A phenylalanine in a loop near the C terminus was the most distinctive residue of the site, lying among side chains from both chains of the starting antibody Fv. The target was a response regulator from Oligoflexus, or possibly one domain of it. All structures and outcomes were computed, so statements about binding describe the quality of a predicted interface and were never tested experimentally.

Target sequence: MNILICEDDEDLASMLAEKFLDYFDDSVCTLVANGDLAAKELDATAYDFINLDMNVPGMKGHQIIRHVRDGQGPNRRTPIILLSAEVDDSTEEFANQAVVKIHKPVHMEKLLEIAAVMTNTFPKAME

Starting Fv: VH: EVQLVESGGGLVKPGGSLKLSCAASGFTFSSYYMSWVRQTPEKRLEWVAMINQGGSKTYYPDSVKGRFTISRDNAKNTLYLQMSSLRSEDTAMYYCARYRGFEALDYWGQGTLVTVSA VL: DIQMTQSPASQSASLGESVTITCLASQTIENILAWYQQKPGKSPQLLIYAASNLADGVPSRFSGSGSGTKFSFKISSLQAEDFVSYYCQQYLGRSFTFGGGTKLEIK

Folding the sequences together gives this model.
């Protein structure tokens, strides 16, 4: 399972990578801390799953999503979790785009269960 | 074009055993998690089992854990449910379903009826 | 286990009307909720996944909304074939659970 993590908080990025690698067998995480780098990476390489933070340097999370969904790249349908600090119940912006918006602070077990569902696997307990 | 056809249902006494089969066609069977879901006479839907693509991991609710075993034969495109220690509350229509993760249970078979009665 | 409370258990309506069915989850399931239709003598058929996404081939008169714990399913401009049963299902928890169902009957 090939996973992209776009997060500029180094502690959160490292924790996400560690938990994803532990939870998903045979997984590989690619970390970027900048939205412009994330967009470039997503244009060049197909991923099985993408974890985006809404607020990163460069292109913001919602702009990255629009970029990959409107483009001709390999990630037009790749499932995305979008982490946001803003309290907003609306999911209409991302309807039919395989995106789940999760409000911070992140509960890691819930995040992993959502990732499992989005990558067509069955949710299991975090170890 | 996706087809799931269940078989093996019937009448059994309490404490008895039964093995259900589900023949799959029209898709790459080995690429999907597969599930069994039952519907009681009261029309309640209850999830009863899940199995991963290779058959190495299985999952059950507490109500059937230890009594039911889900398995698959990818060479024959067939899903199985071995039921044992059957109880009257296991009386239901048993459906085979394809699990698509985010897209939920997207295809269901027609079901096979299991009746547990003295 | 996550309990799903579906209401109403039955609903009467006329052709061309709109109806709304509600599901409440006992804890947040984000948007990981599906809606199924079941015609008499048939198996359930997926209508909506992830709260608001129409499955392929489902008419646009069907819609879903909600996130967290409260979810709504709406049928606009009811057709004769819509007077059947509907079920919600959460599929985030480690044990999938269904709502009790809603039977829609023609007035």

Binder residues are marked HC (heavy chain) or LC (light chain) and numbered sequentially along each chain; unmarked residues belong to the target. At the start, HC Tyr33, Trp47, Met50 and Tyr59 and LC Phe96 surrounded the target's Phe122. HC Phe102 lay against Ala98, Val100 and Met118, while CDR-L1 and CDR-L3 covered the helix running from Lys110 to Val117. Each variant was compared with the reference, the best design up to that point.

The variant with LC T28V in CDR-L1 and LC N53S in CDR-L2 was predicted to bind better than the starting design. Both positions kept their roles. LC Val28 accepted the loss of a hydroxyl because its hydrogen bond to Lys110 came from the backbone, and the shorter LC Ser53 still touched Asn96 and bonded to its backbone. Elsewhere, LC Leu54 gained a backbone hydrogen bond to Asn96, LC Asn31 met Val100, and HC Phe102 replaced LC Ile32 against Val117. The gain may have come from this resettling, though neither mutation was tested alone. The variant became the reference.

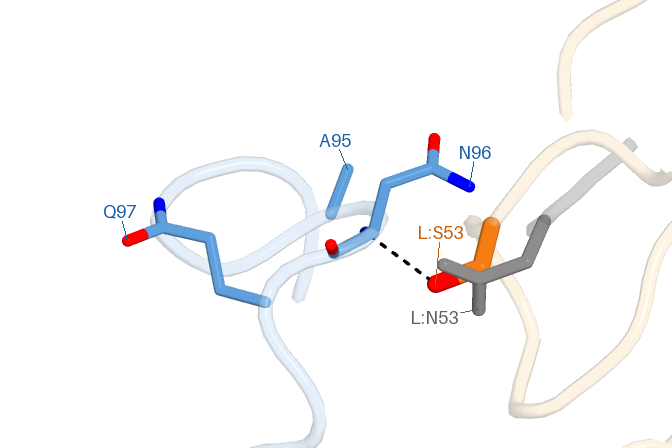
LC N53S beside Ala95, Asn96 and Gln97, with the old side chain in gray, the new one in orange and target residues in blue. These views use one predicted model apiece and draw its polar contacts as dashes; some don't hold up in repeat predictions, and the text doesn't count them.

Combining HC M50W in CDR-H2 with LC I32D in CDR-L1 was computed to be highly unfavorable, and no reliable binding pose emerged. HC Met50 had rested on Phe122, and LC Ile32 had grazed Val100, Ile114 and Val117. A rigid indole may have crowded the phenylalanine, or a carboxylate may have been costly to bury beside hydrocarbon side chains. Either could have been responsible.

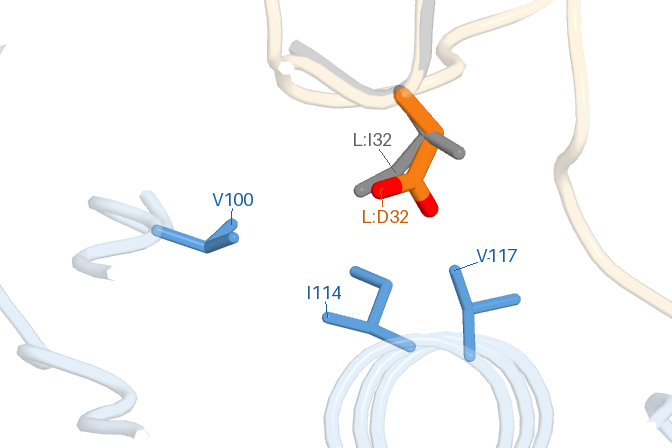
LC I32D near Val100, Ile114 and Val117, with the variant superimposed on the reference pose.

With LC N31K and LC S53K, the Fv was less likely to bind, by the model. LC Asn31 had lain against Thr91 and Val100, whereas the lysine found no stable partner. LC Lys53 bonded to the backbone of Ala95 and Asn96, but its side-chain contact moved from Asn96 to Ala95. The LC Leu54 hydrogen bond was lost, and Val117 passed from HC Phe102 back to LC Ile32. Long cationic side chains thus appeared to undo much of the earlier resettling, although their individual effects were unresolved.

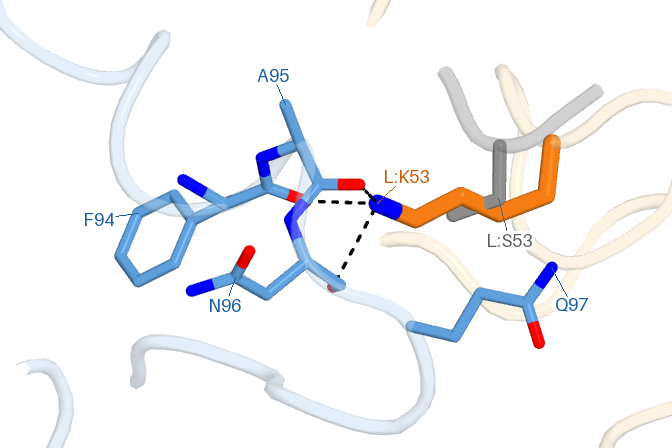
LC S53K alongside Phe94, Ala95, Asn96 and Gln97.

HC Y33F in CDR-H1, paired with LC L92F in CDR-L3, was predicted to bind much worse. HC Phe33 touched Thr121 and Phe122 just as the tyrosine had. LC Leu92 had fitted against Lys110, Glu113 and Ile114, and its aromatic replacement lost Glu113. Backbone hydrogen bonds from LC Val28 to Lys110 and from HC Phe102 to Asn120 also disappeared, as did the contact of LC Asn31 with Val100. A larger ring displacing the light chain from the helix was a plausible cause, but the missing tyrosine hydroxyl could not be excluded.

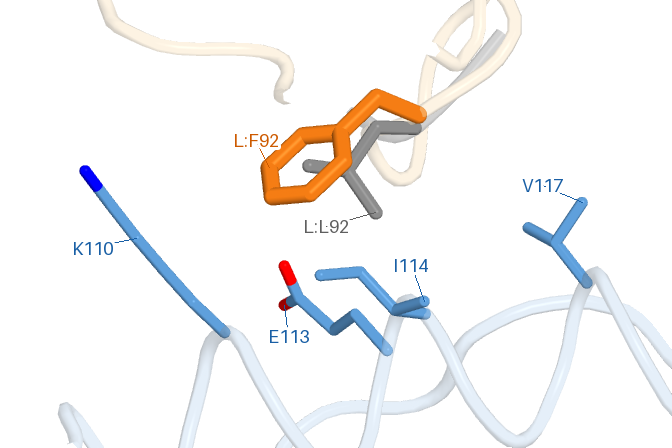
LC L92F at the helix bearing Lys110, Glu113, Ile114 and Val117.

The single mutation HC G101N in CDR-H3 made binding far less likely, by the model, and left the complex without a dependable pose. The glycine had only brushed Val117 and Asn120. It may have mattered because there was no room for a side chain, or because its flexible backbone helped to position the adjacent HC Phe102.

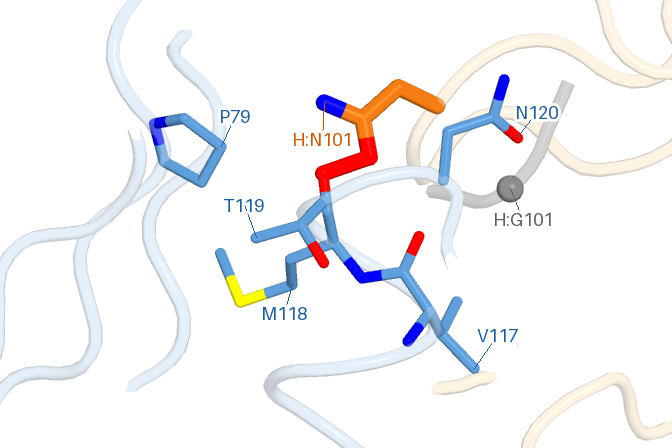
HC G101N among Pro79, Val117, Met118, Thr119 and Asn120.

HC R100W, one position earlier in CDR-H3, was predicted to bind about as well as the reference. The arginine had made marginal contact with Asn120, and the tryptophan lay more fully against it. However, HC Phe102 lost its hydrogen bond to Asn120, and LC Asn31 left Val100. The added surface and these losses may have offset each other, and the mutation was not retained.

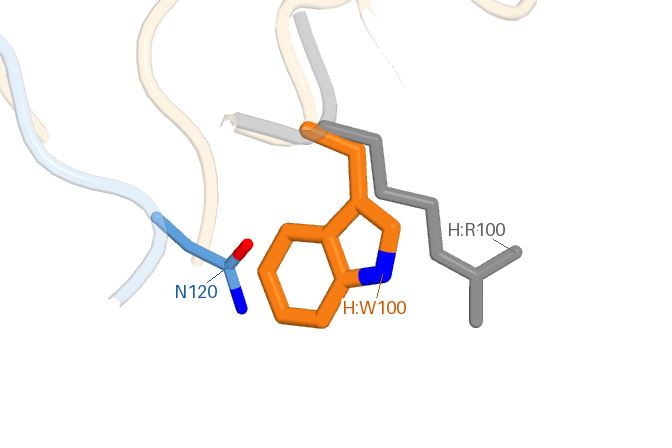
HC R100W next to Asn120.

LC S52N in CDR-L2 was computed to be essentially neutral. The serine's hydrogen bond to Thr91 gave way to a contact between the asparagine and Ala95, and the bond from HC Phe102 to Asn120 was again absent. The serine's bond therefore seemed replaceable. The reference was unchanged.

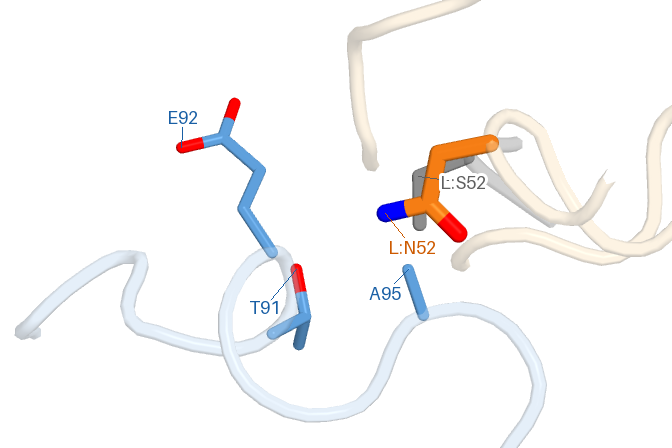
LC S52N near Thr91, Glu92 and Ala95.

The variant carrying HC R100L and LC R94Y was predicted to bind far worse. HC Leu100 skimmed Asn120, much as the arginine had. In CDR-L3, LC Arg94 had formed salt bridges with Glu109 and Glu113 while lying along Pro123, Lys124 and Ala125; the tyrosine kept none of this and only grazed Ala116. HC Tyr33 and Tyr99 also lost hold of Thr121, and HC Trp47 of Phe122. Since HC position 100 had tolerated tryptophan, the likelier cause was removal of the long, charged side chain that linked the acidic helix face to the C-terminal loop.

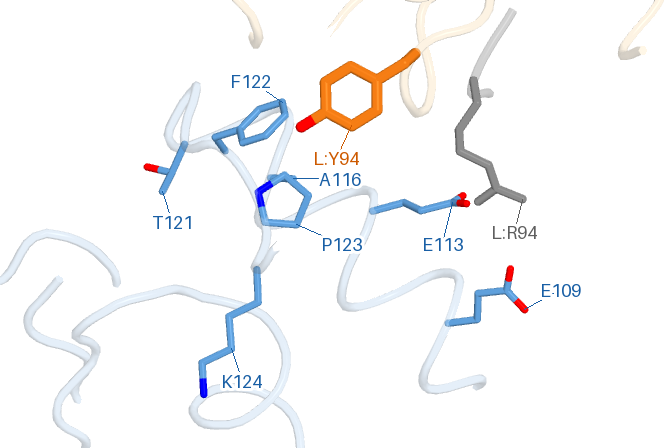
LC R94Y with Glu109, Glu113, Ala116 and the loop from Thr121 to Lys124.

On its own, LC L92N was computed to be strongly unfavorable, yielding no credible pose. Asparagine is close to leucine in size, but its polar amide was presumably a poor partner for Ile114 and the aliphatic portions of Lys110 and Glu113. Together with the phenylalanine variant, this suggested that the position required both hydrophobicity and a suitable shape.

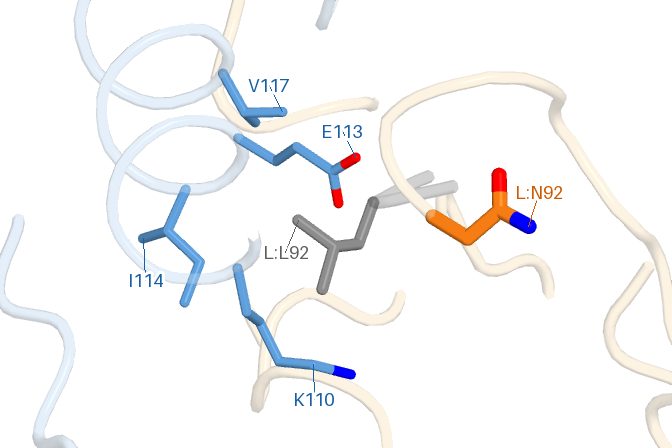
LC L92N facing Lys110, Glu113, Ile114 and Val117, with the variant overlaid on the reference pose.

HC Y33I made the Fv more likely to bind, by the model. The tyrosine had touched Thr121 and Phe122, whereas the isoleucine touched only Phe122. CDR-H2 became more involved: HC Asn52 and Lys57 met Phe122, and HC Gln53 bonded to the backbone of Asn120. In exchange, HC Trp47 left Phe122, and the hydrogen bonds from HC Tyr99 to Thr121 and HC Phe102 to Asn120 were lost. The smaller branched side chain probably let the target loop settle toward CDR-H2. The result also argued that the tyrosine hydroxyl was dispensable. This variant became the reference.

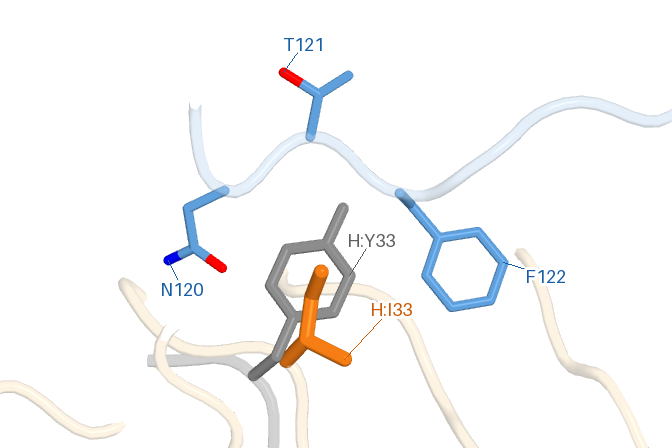
HC Y33I beside Asn120, Thr121 and Phe122.

Adding HC K57S and LC N31Q gave a variant that was predicted to bind better. HC Ser57 maintained the lysine's contact with Phe122 and removed a positive charge that had been close to Lys124 in the starting design. LC Gln31 preserved the contacts with Thr91 and Val100 and added hydrogen bonds to the backbone of Val99 and Lys101. One extra methylene apparently brought the amide within reach of this strand; unlike the lysine tried earlier, an amide can both donate and accept hydrogen bonds. The contributions were not separated, and both mutations were carried into the new reference.

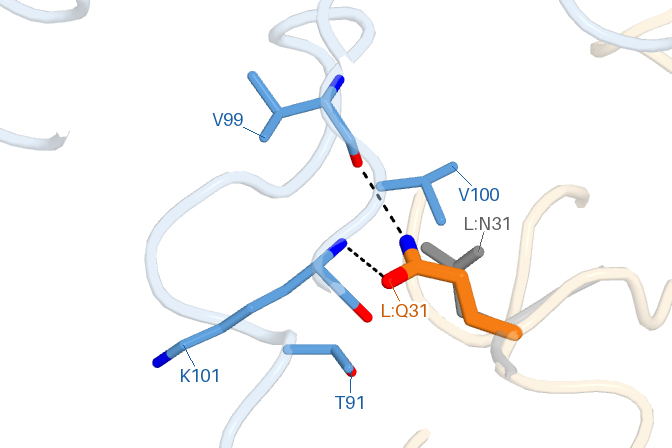
LC N31Q with Thr91, Val99, Val100 and Lys101.

Predicted binding was practically unchanged by LC S52A. In this reference the serine rested on Glu92, and the alanine touched Thr91 instead. As with asparagine, the position appeared to trade one peripheral contact for another at little cost. Serine was kept.

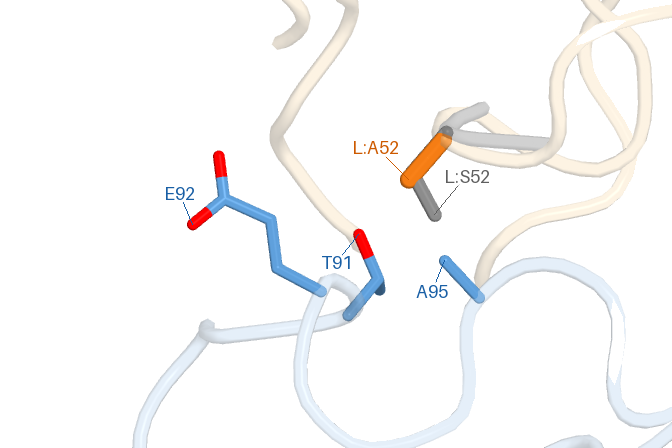
LC S52A close to Thr91, Glu92 and Ala95.

HC S57A together with HC F102R was computed to be unfavorable. HC Ala57 still met Phe122. HC Arg102 retained the backbone-to-backbone hydrogen bond with Val117 and the contacts with Ala98 and Met118, but lost Val100. The light chain also gave up the bonds from LC Gln31 to Val99 and LC Gly66 to Thr91, and the contact of LC Ser52 with Glu92. A charged group in this hydrophobic patch was the more plausible liability, although it was not tested separately.

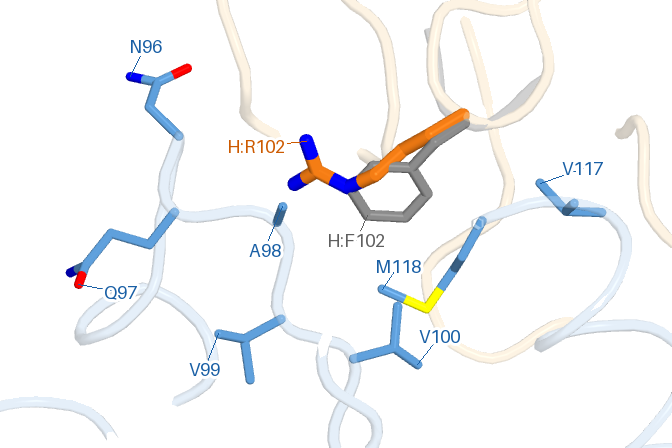
HC F102R with the segment from Asn96 to Val100, and Val117 and Met118.

The pair HC N52Q and HC F102V was about as likely to bind as the reference, by the model. HC Gln52 stayed on Phe122. HC Val102 kept the backbone bond to Val117 but no longer reached Ala98, Val100 or Met118. LC Ile32 moved onto Val100, LC Glu30 met Ile102 and LC Ser52 bonded to Thr91, while the bonds from LC Gln31 to Val99 and LC Gly66 to Thr91 were lost. The new contacts may have compensated, suggesting that an aromatic ring was not essential at HC position 102. Neither mutation was adopted.

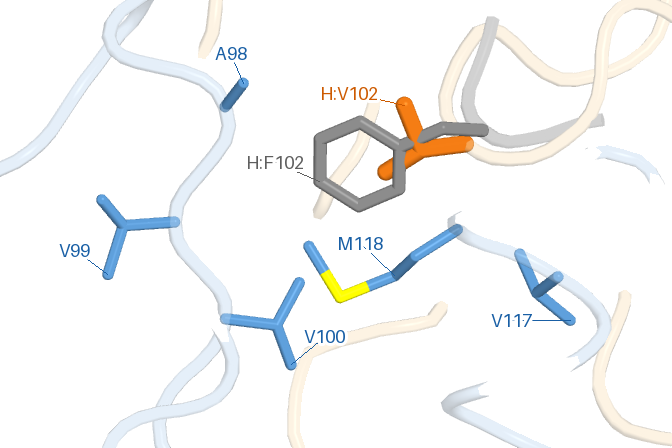
HC F102V near Ala98, Val99, Val100, Val117 and Met118.

The best design overall carried HC Y33I and K57S with LC T28V, N31Q and N53S. It was predicted to bind far better than the starting Fv, and its interface was modelled with confidence.

Final Fv: VH: EVQLVESGGGLVKPGGSLKLSCAASGFTFSSYIMSWVRQTPEKRLEWVAMINQGGSSTYYPDSVKGRFTISRDNAKNTLYLQMSSLRSEDTAMYYCARYRGFEALDYWGQGTLVTVSA VL: DIQMTQSPASQSASLGESVTITCLASQVIEQILAWYQQKPGKSPQLLIYAASSLADGVPSRFSGSGSGTKFSFKISSLQAEDFVSYYCQQYLGRSFTFGGGTKLEIK

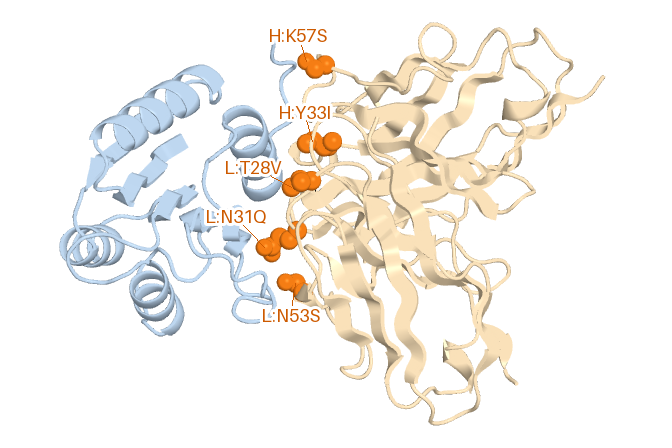
The complete final complex, with the target in pale blue, the binder in pale orange and side chains differing from the start as orange spheres.

Taken together, the predictions favored enclosing Phe122 with a compact hydrophobic residue at HC 33, supported by HC Met50, Asn52, Ser57 and Tyr59. At the center, they favored glycine at HC 101 and a nonpolar residue at HC 102 whose backbone paired with Val117. The helix was best served by LC Leu92 and Ile32, with LC Arg94 alongside, although in the final model that arginine lay on Pro123 and Ala125 without its earlier salt bridges. Neutral polar side chains suited the target's exposed backbone: LC Gln31 at Val99 and Lys101, and LC Ser53 at Asn96. HC 100 and LC 52 tolerated change without predicted gain.

The clearest changes to avoid were asparagine at HC 101 or LC 92. On the weaker evidence of paired mutations, the predictions also disfavored larger aromatic residues at HC 50 and LC 92, tyrosine in place of LC Arg94, lysines at LC 31 and 53, and charged side chains at LC 32 or HC 102, facing the hydrophobic surface around Val100.